# Reading a nanobody interface on an NADH dehydrogenase subunit

The starting design is a 116-residue nanobody that sits across the strands and helices of its target, NADH dehydrogenase [ubiquinone] 1 alpha subcomplex subunit 2 from Echinostomatoidea. Every structure and verdict here comes from computed predictions of the interface, not from measurement.

Target sequence: MSTTMASLAKFGPKVKELRILLSPSAVSSKGTREFLTKHYATLKRENPQLKFMIREAQGTSPKVYTRYEYGKEAMISLVDNSAEEVLEKIKDLSRC

Starting design: EVQLVESGGGLVQAGGSLGLSCSASGLTSGLYSMGWYRQAPGKQREFVARIFIIGLKFYADTVKGRFTISRDNAKNTVYLQMNSLKPEDTAVYYCSSEDRDGDEYWGQGTLVTVSS

Co-folded model of the target and the binder:
Amino acid sequence: MSTTMASLAKFGPKVKELRILLSPSAVSSKGTREFLTKHYATLKRENPQLKFMIREAQGTSPKVYTRYEYGKEAMISLVDNSAEEVLEKIKDLSRC
Amino acid sequence: EVQLVESGGGLVQAGGSLGLSCSASGLTSGLYSMGWYRQAPGKQREFVARIFIIGLKFYADTVKGRFTISRDNAKNTVYLQMNSLKPEDTAVYYCSSEDRDGDEYWGQGTLVTVSS
């Protein structure tokens, strides 16, 4: 994995909130945990105005919620994704 | 309303260690995560570490292996143990907390100076 990919996920002003749900222990969240370990600091630095929320729950499947202007919200599953696949999904969300 | 007070800052020689603490007071029942940022003179504030209520922890790459974050939920207190300090760790260290709605609260900062 390249550090260059991590530095490119900059969200525009239309994205109001990013909320990542994950299990602290489950295998299905392993890639999401690895993604956060590698990239949380960079994402916070690049997006100081974004509400970037991490929410743990033992029974949850990993997913990301994105809230946009005009009350629009989307959800994308992160189940069993590798850290790279999670990064790709986050980068895709940043381009919307 | 939440008030955050940092303590433990000071002067230390390179290679040394320092422990910071931050106590939250006021309406603290909704605090979800707590963490540390730092700002060196002439630089932007940067993330250092954060700990969540069940125990997930994240660190900036520049401090991994040297800094350890922990919390005591009964005391609404977060700690930052800083080992193997370098002159580039010199900064004002700010405590931050996040409620469940994602709103952040900040302390006034404590100065850490690492001399070579």
């Amino acid at each position: 994995m390249s550090t260059t990919m991590a530095s490119l996920a900059k969200f525009g002003p239309k994205v109001k909130e990013l909320r990542i749900l994950l299990s602290p222990s489950a295998v299905s969240s392993k890639g999401t945990r690895e993604f956060l370990t590698k990239h949380y600091a960079t994402l916070k630095r690049e997006n100081p105005q974004l509400k970037f929320m991490i929410r743990e729950a033992q029974g949850t499947s990993p997913k990301v919620y994105t809230r946009y202007e005009y009350g629009k919200e989307a959800m994308i599953s992160l189940v069993d994704n590798s850290a790279e696949e999670v990064l790709e999904k986050i980068k895709d969300l940043s381009r919307c | 309303e939440v008030q955050l007070v940092e303590s433990g800052g000071g002067l230390v020689q390179a290679g040394g260690s320092l422990g910071l603490s931050c106590s939250a007071s006021g309406l603290t029942s909704g605090l979800y995560s707590m963490g540390w940022y730092r700002q060196a003179p002439g630089k932007q504030r940067e993330f250092v570490a954060r700990i969540f209520i069940i125990g997930l922890k994240f660190y900036a790459d520049t401090v991994k292996g040297r800094f350890t974050i922990s919390r005591d939920n009964a005391k609404n207190t977060v700690y930052l143990q800083m080992n193997s300090l370098k002159p580039e760790d010199t900064a004002v260290y700010y405590c931050s907390s996040e409620d469940r709605d994602g709103d952040e609260y900040w302390g006034q900062g404590t100065l850490v100076t690492v001399s070579s």

Numbering is sequential along each chain, not by an antibody scheme. The binder's CDR2 supplies hydrophobic packing: Phe52 meets target Ile54, Leu56 meets target Leu22 and Pro24, and Phe58 lies against a helix. Its CDR3 supplies charge, with Glu98, Asp103 and Glu104 forming salt bridges to target Arg55, Lys51 and Lys44, respectively.

Each round changes the template, meaning the best binder design so far.

## Round 1

Problem: What happens on changing phenylalanine 52 to leucine, glycine 55 to valine and glycine 102 to leucine?

Solution: Computed binding goes down, and the template stays. The variant has no reliable placement. Losing the ring against target Ile54 could be responsible, as could enlarging either glycine, since both graze the target.

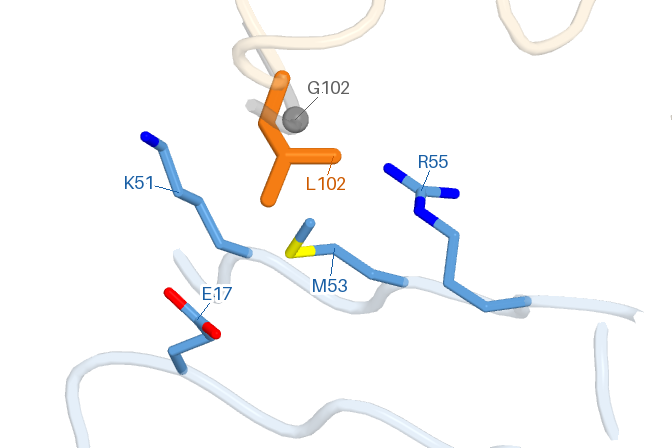
Glycine 102 to leucine, overlaid on the template's pose near target Lys51, Met53 and Arg55, with the old residue gray, the new orange and the target blue. Throughout, dashed lines are the polar contacts of just the one model drawn; the description keeps to bonds found in a majority of the models.

## Round 2

Problem: How does glycine 102 to tryptophan fare?

Solution: It underperforms badly in silico. Binder Gly102 only brushes target Lys51, Met53 and Arg55, and with tryptophan no convincing complex emerges. Light contact need not mean spare room.

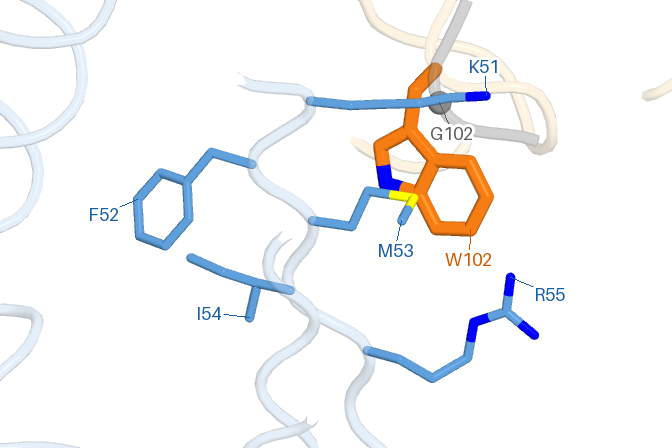
Glycine 102 to tryptophan, beside target Lys51 through Arg55.

## Round 3

Problem: What does phenylalanine 58 to tyrosine do?

Solution: Computed binding drops sharply. The original ring rests on target Leu36, Thr37 and Tyr40, whereas the variant's position is uncertain. The added hydroxyl may be hard to bury against this helix.

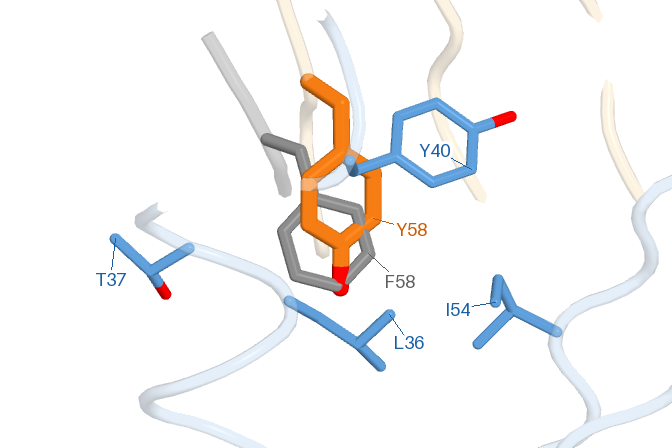
Phenylalanine 58 to tyrosine, with target Leu36, Thr37 and Tyr40.

## Round 4

Problem: What follows from tyrosine 32 to valine, leucine 56 to valine and aspartate 103 to asparagine?

Solution: This is a much poorer predicted binder, without a dependable pose. It removes the CDR1 ring on target Arg55, shortens the side chain on target Leu22 and neutralizes the partner of target Lys51. Any of these could matter.

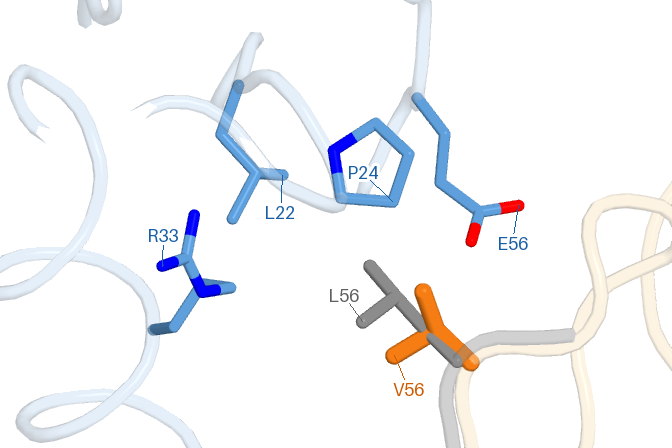
Leucine 56 to valine, overlaid on the template's pose near target Leu22 and Pro24.

## Round 5

Problem: And glycine 102 to histidine?

Solution: Computed binding falls steeply, and the docking becomes unclear. Though smaller than tryptophan, histidine may still crowd the strand around target Met53, or deny the loop a bend that glycine allows.

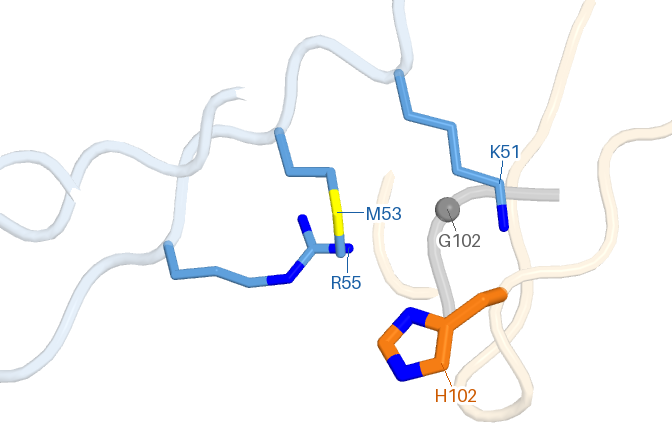
Glycine 102 to histidine, overlaid on the template's pose near target Lys51, Met53 and Arg55.

## Round 6

Problem: What comes of isoleucine 54 to phenylalanine?

Solution: Computed binding goes up, and this becomes the template. Both old and new CDR2 residues pack against target Glu56 and make a backbone hydrogen bond to it, so the contacts leave the gain unexplained. The ring perhaps covers more surface.

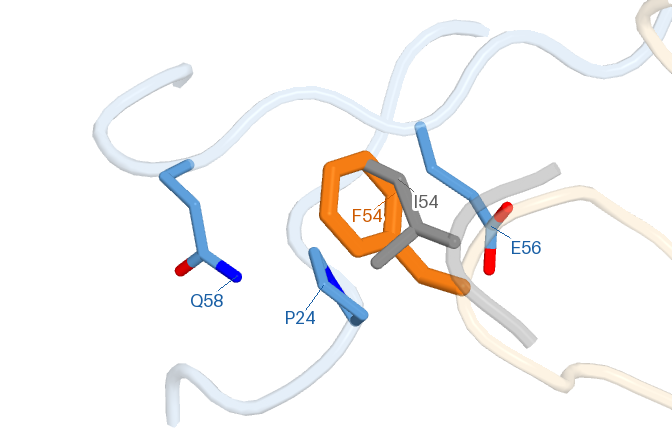
Isoleucine 54 to phenylalanine, with target Pro24, Glu56 and Gln58.

## Round 7

Problem: How does arginine 100 to lysine compare?

Solution: Computed binding is about level, so the template keeps arginine. A backbone hydrogen bond to target Arg55 gives way to glancing contact with target Met53 and Arg55, suggesting that this bond contributes little.

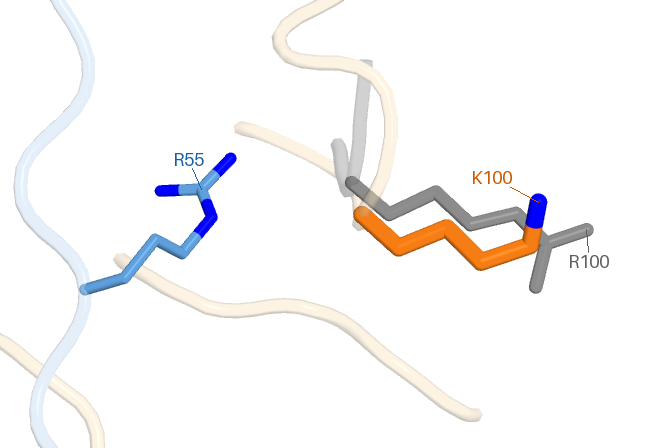
Arginine 100 to lysine, beside target Arg55.

## Round 8

Problem: What is the effect of glutamate 98 to tryptophan?

Solution: The variant is a far poorer predicted binder and cannot be placed with confidence. A bulky neutral ring cannot replace the salt bridge to target Arg55, which probably explains the loss.

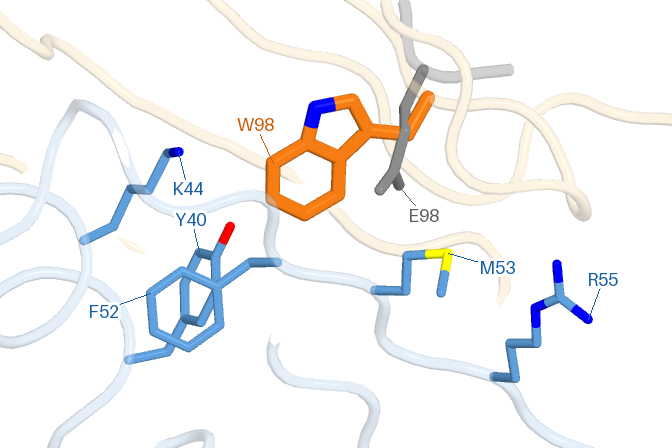
Glutamate 98 to tryptophan, with target Phe52, Met53 and Arg55.

## Round 9

Problem: Where do tyrosine 32 to phenylalanine, isoleucine 53 to alanine and aspartate 101 to serine lead?

Solution: Computed binding goes far down, leaving no trustworthy pose. In the template, Tyr32 leans on target Arg55, while Ile53 and Asp101 make backbone hydrogen bonds to target Glu56 and Lys51. New side chains might disturb those bonds by reshaping the loops.

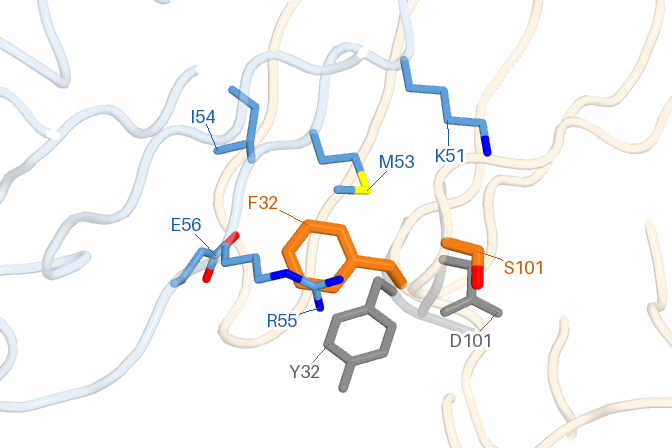
Tyrosine 32 to phenylalanine and aspartate 101 to serine, with target Lys51, Arg55 and Glu56.

## Round 10

Problem: What about phenylalanine 54 to glycine, leucine 56 to tyrosine and phenylalanine 58 to valine?

Solution: The design strongly underperforms in silico. Binder Tyr56 leaves target Leu22 and gains hydrogen bonds to target Thr37 and the Arg33 backbone. But Gly54 no longer packs against target Glu56, Val58 retains only target Tyr40, and binder Ile53 loses its backbone bond. The new bonds apparently cannot repay these losses.

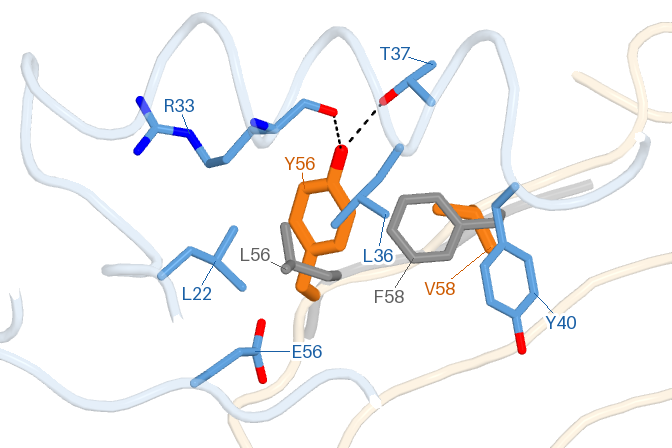
Leucine 56 to tyrosine and phenylalanine 58 to valine, with target Arg33, Leu36, Thr37 and Tyr40.

## Round 11

Problem: How do leucine 56 to lysine, phenylalanine 58 to tyrosine and glutamate 98 to tyrosine combine?

Solution: They give a much poorer predicted binder with unresolved geometry. The set repeats round 3's change, puts charge where leucine meets target Leu22 and removes the acid facing target Arg55.

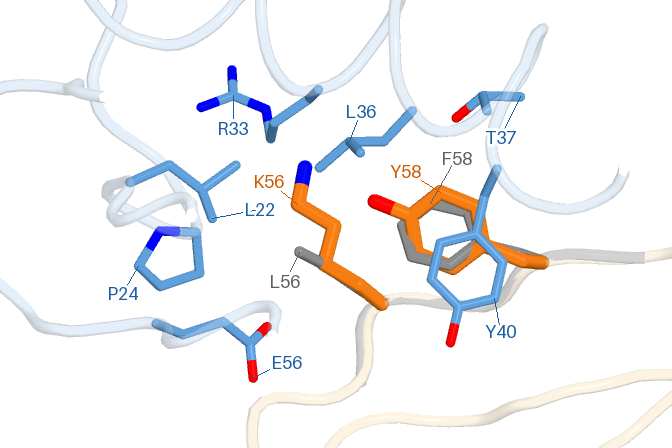
Phenylalanine 58 to tyrosine and leucine 56 to lysine, overlaid on the template's pose near target Leu22, Arg33 and Tyr40.

## Round 12

Problem: What results from glutamate 98 to threonine, aspartate 101 to serine and aspartate 103 to asparagine?

Solution: Computed binding plunges, and no credible arrangement appears. CDR3 loses the acids that pair with target Arg55 and Lys51, and neutral polar groups seem inadequate against this basic strand.

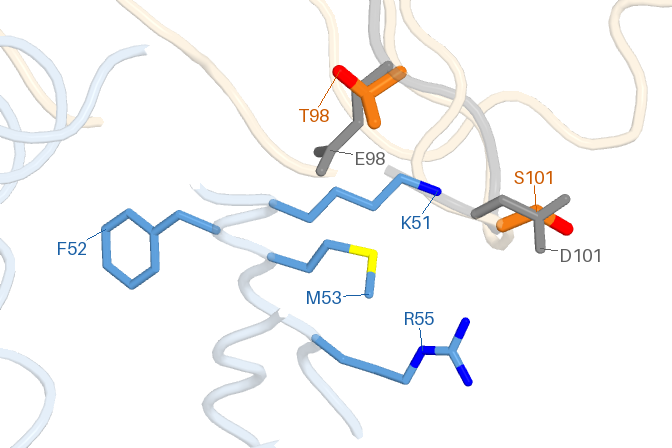
Aspartate 101 to serine and glutamate 98 to threonine, with target Lys51 and Arg55.

## Round 13

Problem: What happens with leucine 31 to isoleucine, phenylalanine 52 to tyrosine and isoleucine 53 to aspartate?

Solution: The variant greatly outperforms the template in silico and replaces it. Binder Tyr52 keeps the packing against target Tyr40 and Ile54 and adds a hydrogen bond to that tyrosine. Binder Asp53 has no steady contact, nor does position 31 before or after.

Target Glu56 loses its backbone bonds from binder positions 53 and 54 and its contact with binder Leu56, while Phe54 spreads onto target Leu22, Ile54 and Arg55. Both the hydroxyl and a reseated CDR2 plausibly help, but no single change can claim the credit.

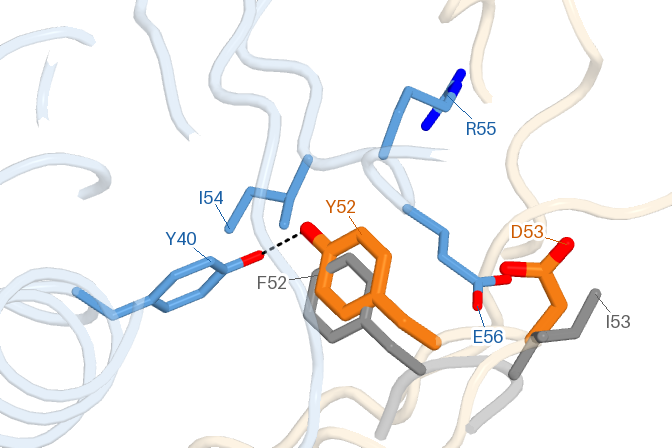
Phenylalanine 52 to tyrosine and isoleucine 53 to aspartate, with target Tyr40, Ile54 and Glu56.

## Round 14

Problem: How do leucine 56 to tryptophan, phenylalanine 58 to isoleucine and glutamate 98 to aspartate fare?

Solution: They underperform severely in silico, and the pose is doubtful. Hydrophobicity and charge survive, so shape may be the issue, whether against target Leu22 and Pro24, along the helix, or in reaching target Arg55.

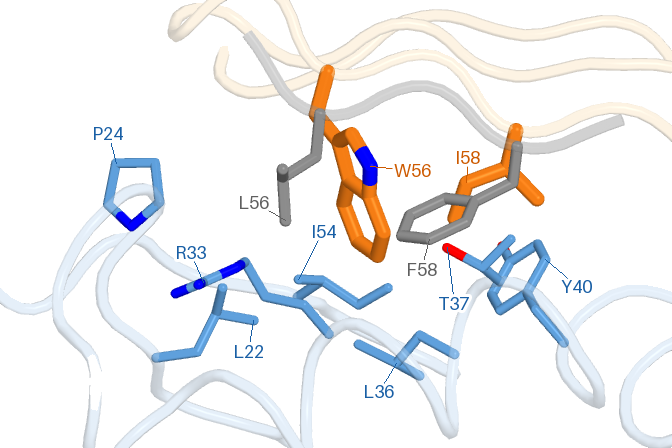
Leucine 56 to tryptophan and phenylalanine 58 to isoleucine, with target Leu22, Pro24, Leu36 and Tyr40.

## Round 15

Problem: What does glutamate 98 to glutamine do?

Solution: Computed binding declines steeply, with no well-defined complex. Glutamine has nearly the same size but no charge, making this the cleanest evidence that the salt bridge to target Arg55 matters.

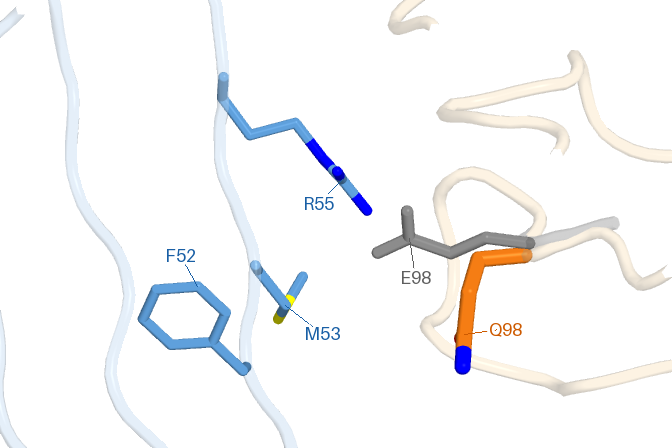
Glutamate 98 to glutamine, overlaid on the template's pose near target Met53 and Arg55.

## Round 16

Problem: What comes of arginine 50 to methionine, phenylalanine 54 to tyrosine and aspartate 99 to tyrosine?

Solution: The result is a far poorer predicted binder. Binder Met50 removes a like charge near target Lys44 and packs against target Tyr40. However, Tyr54 regains the backbone bond to target Glu56 while leaving target Leu22, Ile54 and Arg55, and binder Leu56 trades target Pro24 for Glu56. Binder Tyr99 loses the backbone bond to target Arg55. These shifts seem to outweigh any electrostatic relief.

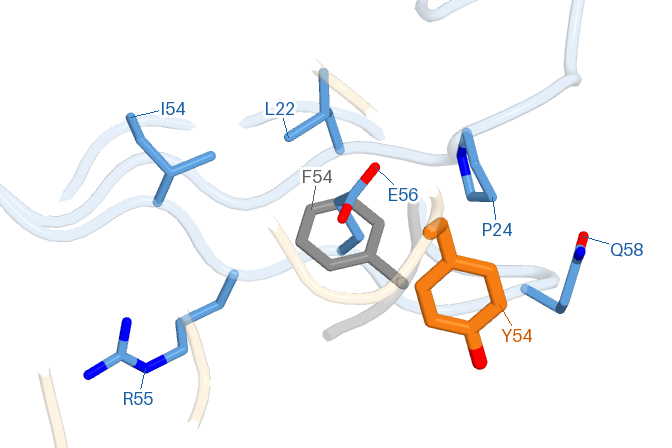
Phenylalanine 54 to tyrosine, with target Leu22, Pro24, Ile54 and Glu56.

## Round 17

Problem: What about tyrosine 32 to tryptophan, tyrosine 52 to phenylalanine and phenylalanine 58 to tyrosine?

Solution: The design heavily underperforms in silico, and its orientation is uncertain. Possible causes are a larger ring at target Arg55, the missing hydrogen bond to target Tyr40 and the hydroxyl from round 3.

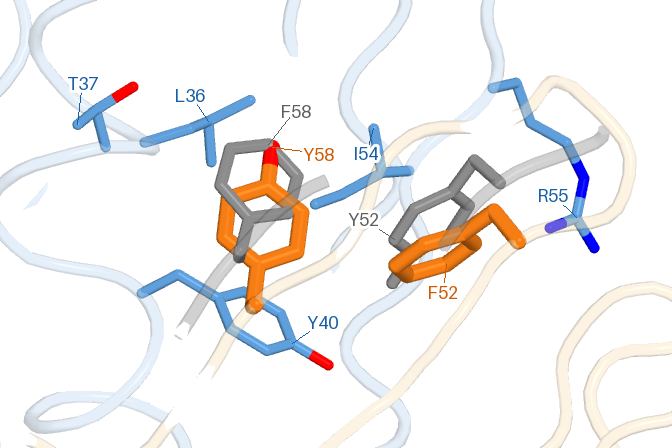
Phenylalanine 58 to tyrosine and tyrosine 52 to phenylalanine, with target Leu36, Tyr40 and Ile54.

## Round 18

Problem: What does glycine 102 to leucine do alone?

Solution: Computed binding goes down sharply, with no reliable fit. As with tryptophan and histidine, the inference is that the loop needs glycine's smallness or flexibility beside target Lys51, Met53 and Arg55.

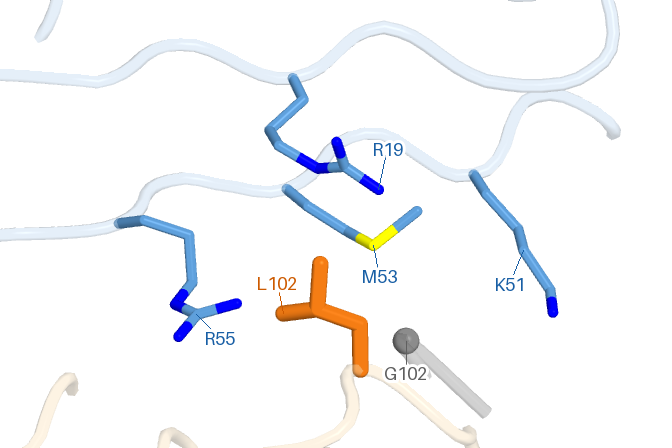
Glycine 102 to leucine, with target Arg19, Lys51, Met53 and Arg55.

## What the target wants

The best design comes from round 13, a far better predicted binder than the start, with a confidently modelled interface. It carries leucine 31 to isoleucine, phenylalanine 52 to tyrosine, isoleucine 53 to aspartate and isoleucine 54 to phenylalanine.

Final design: EVQLVESGGGLVQAGGSLGLSCSASGLTSGIYSMGWYRQAPGKQREFVARIYDFGLKFYADTVKGRFTISRDNAKNTVYLQMNSLKPEDTAVYYCSSEDRDGDEYWGQGTLVTVSS

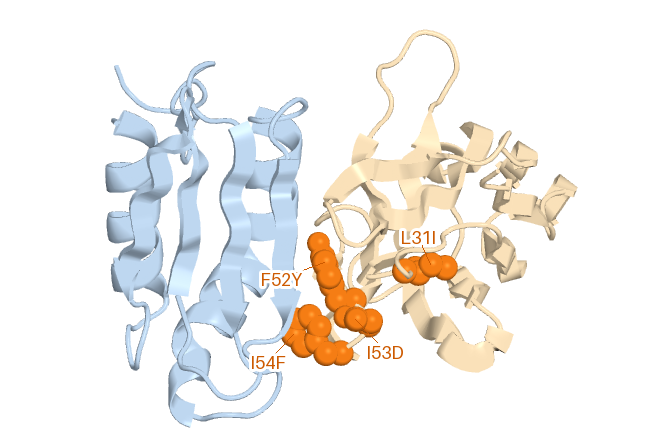
The final complex, with the target pale blue, the binder pale orange and side chains that differ from the start as orange spheres.

The predictions favor a largely hydrophobic CDR2 face: Phe54 and Leu56 over target Leu22 and Pro24, Phe58 against the helix, and Tyr52 offering both ring and hydroxyl to target Tyr40. Binder Tyr32 and Phe47 add packing on target Arg55 and Tyr40, respectively.

In CDR3 they favor acids, most clearly Glu98 opposite target Arg55. Binder Asp103 pairs with target Lys51, and the backbone of binder positions 99 to 101 bonds to the same strand.

The predictions argue against neutralizing binder Glu98, adding a hydroxyl to Phe58 or putting bulk at Gly102. Replacing binder Tyr32 or Leu56 also looks unfavorable, though that evidence comes only from combined changes.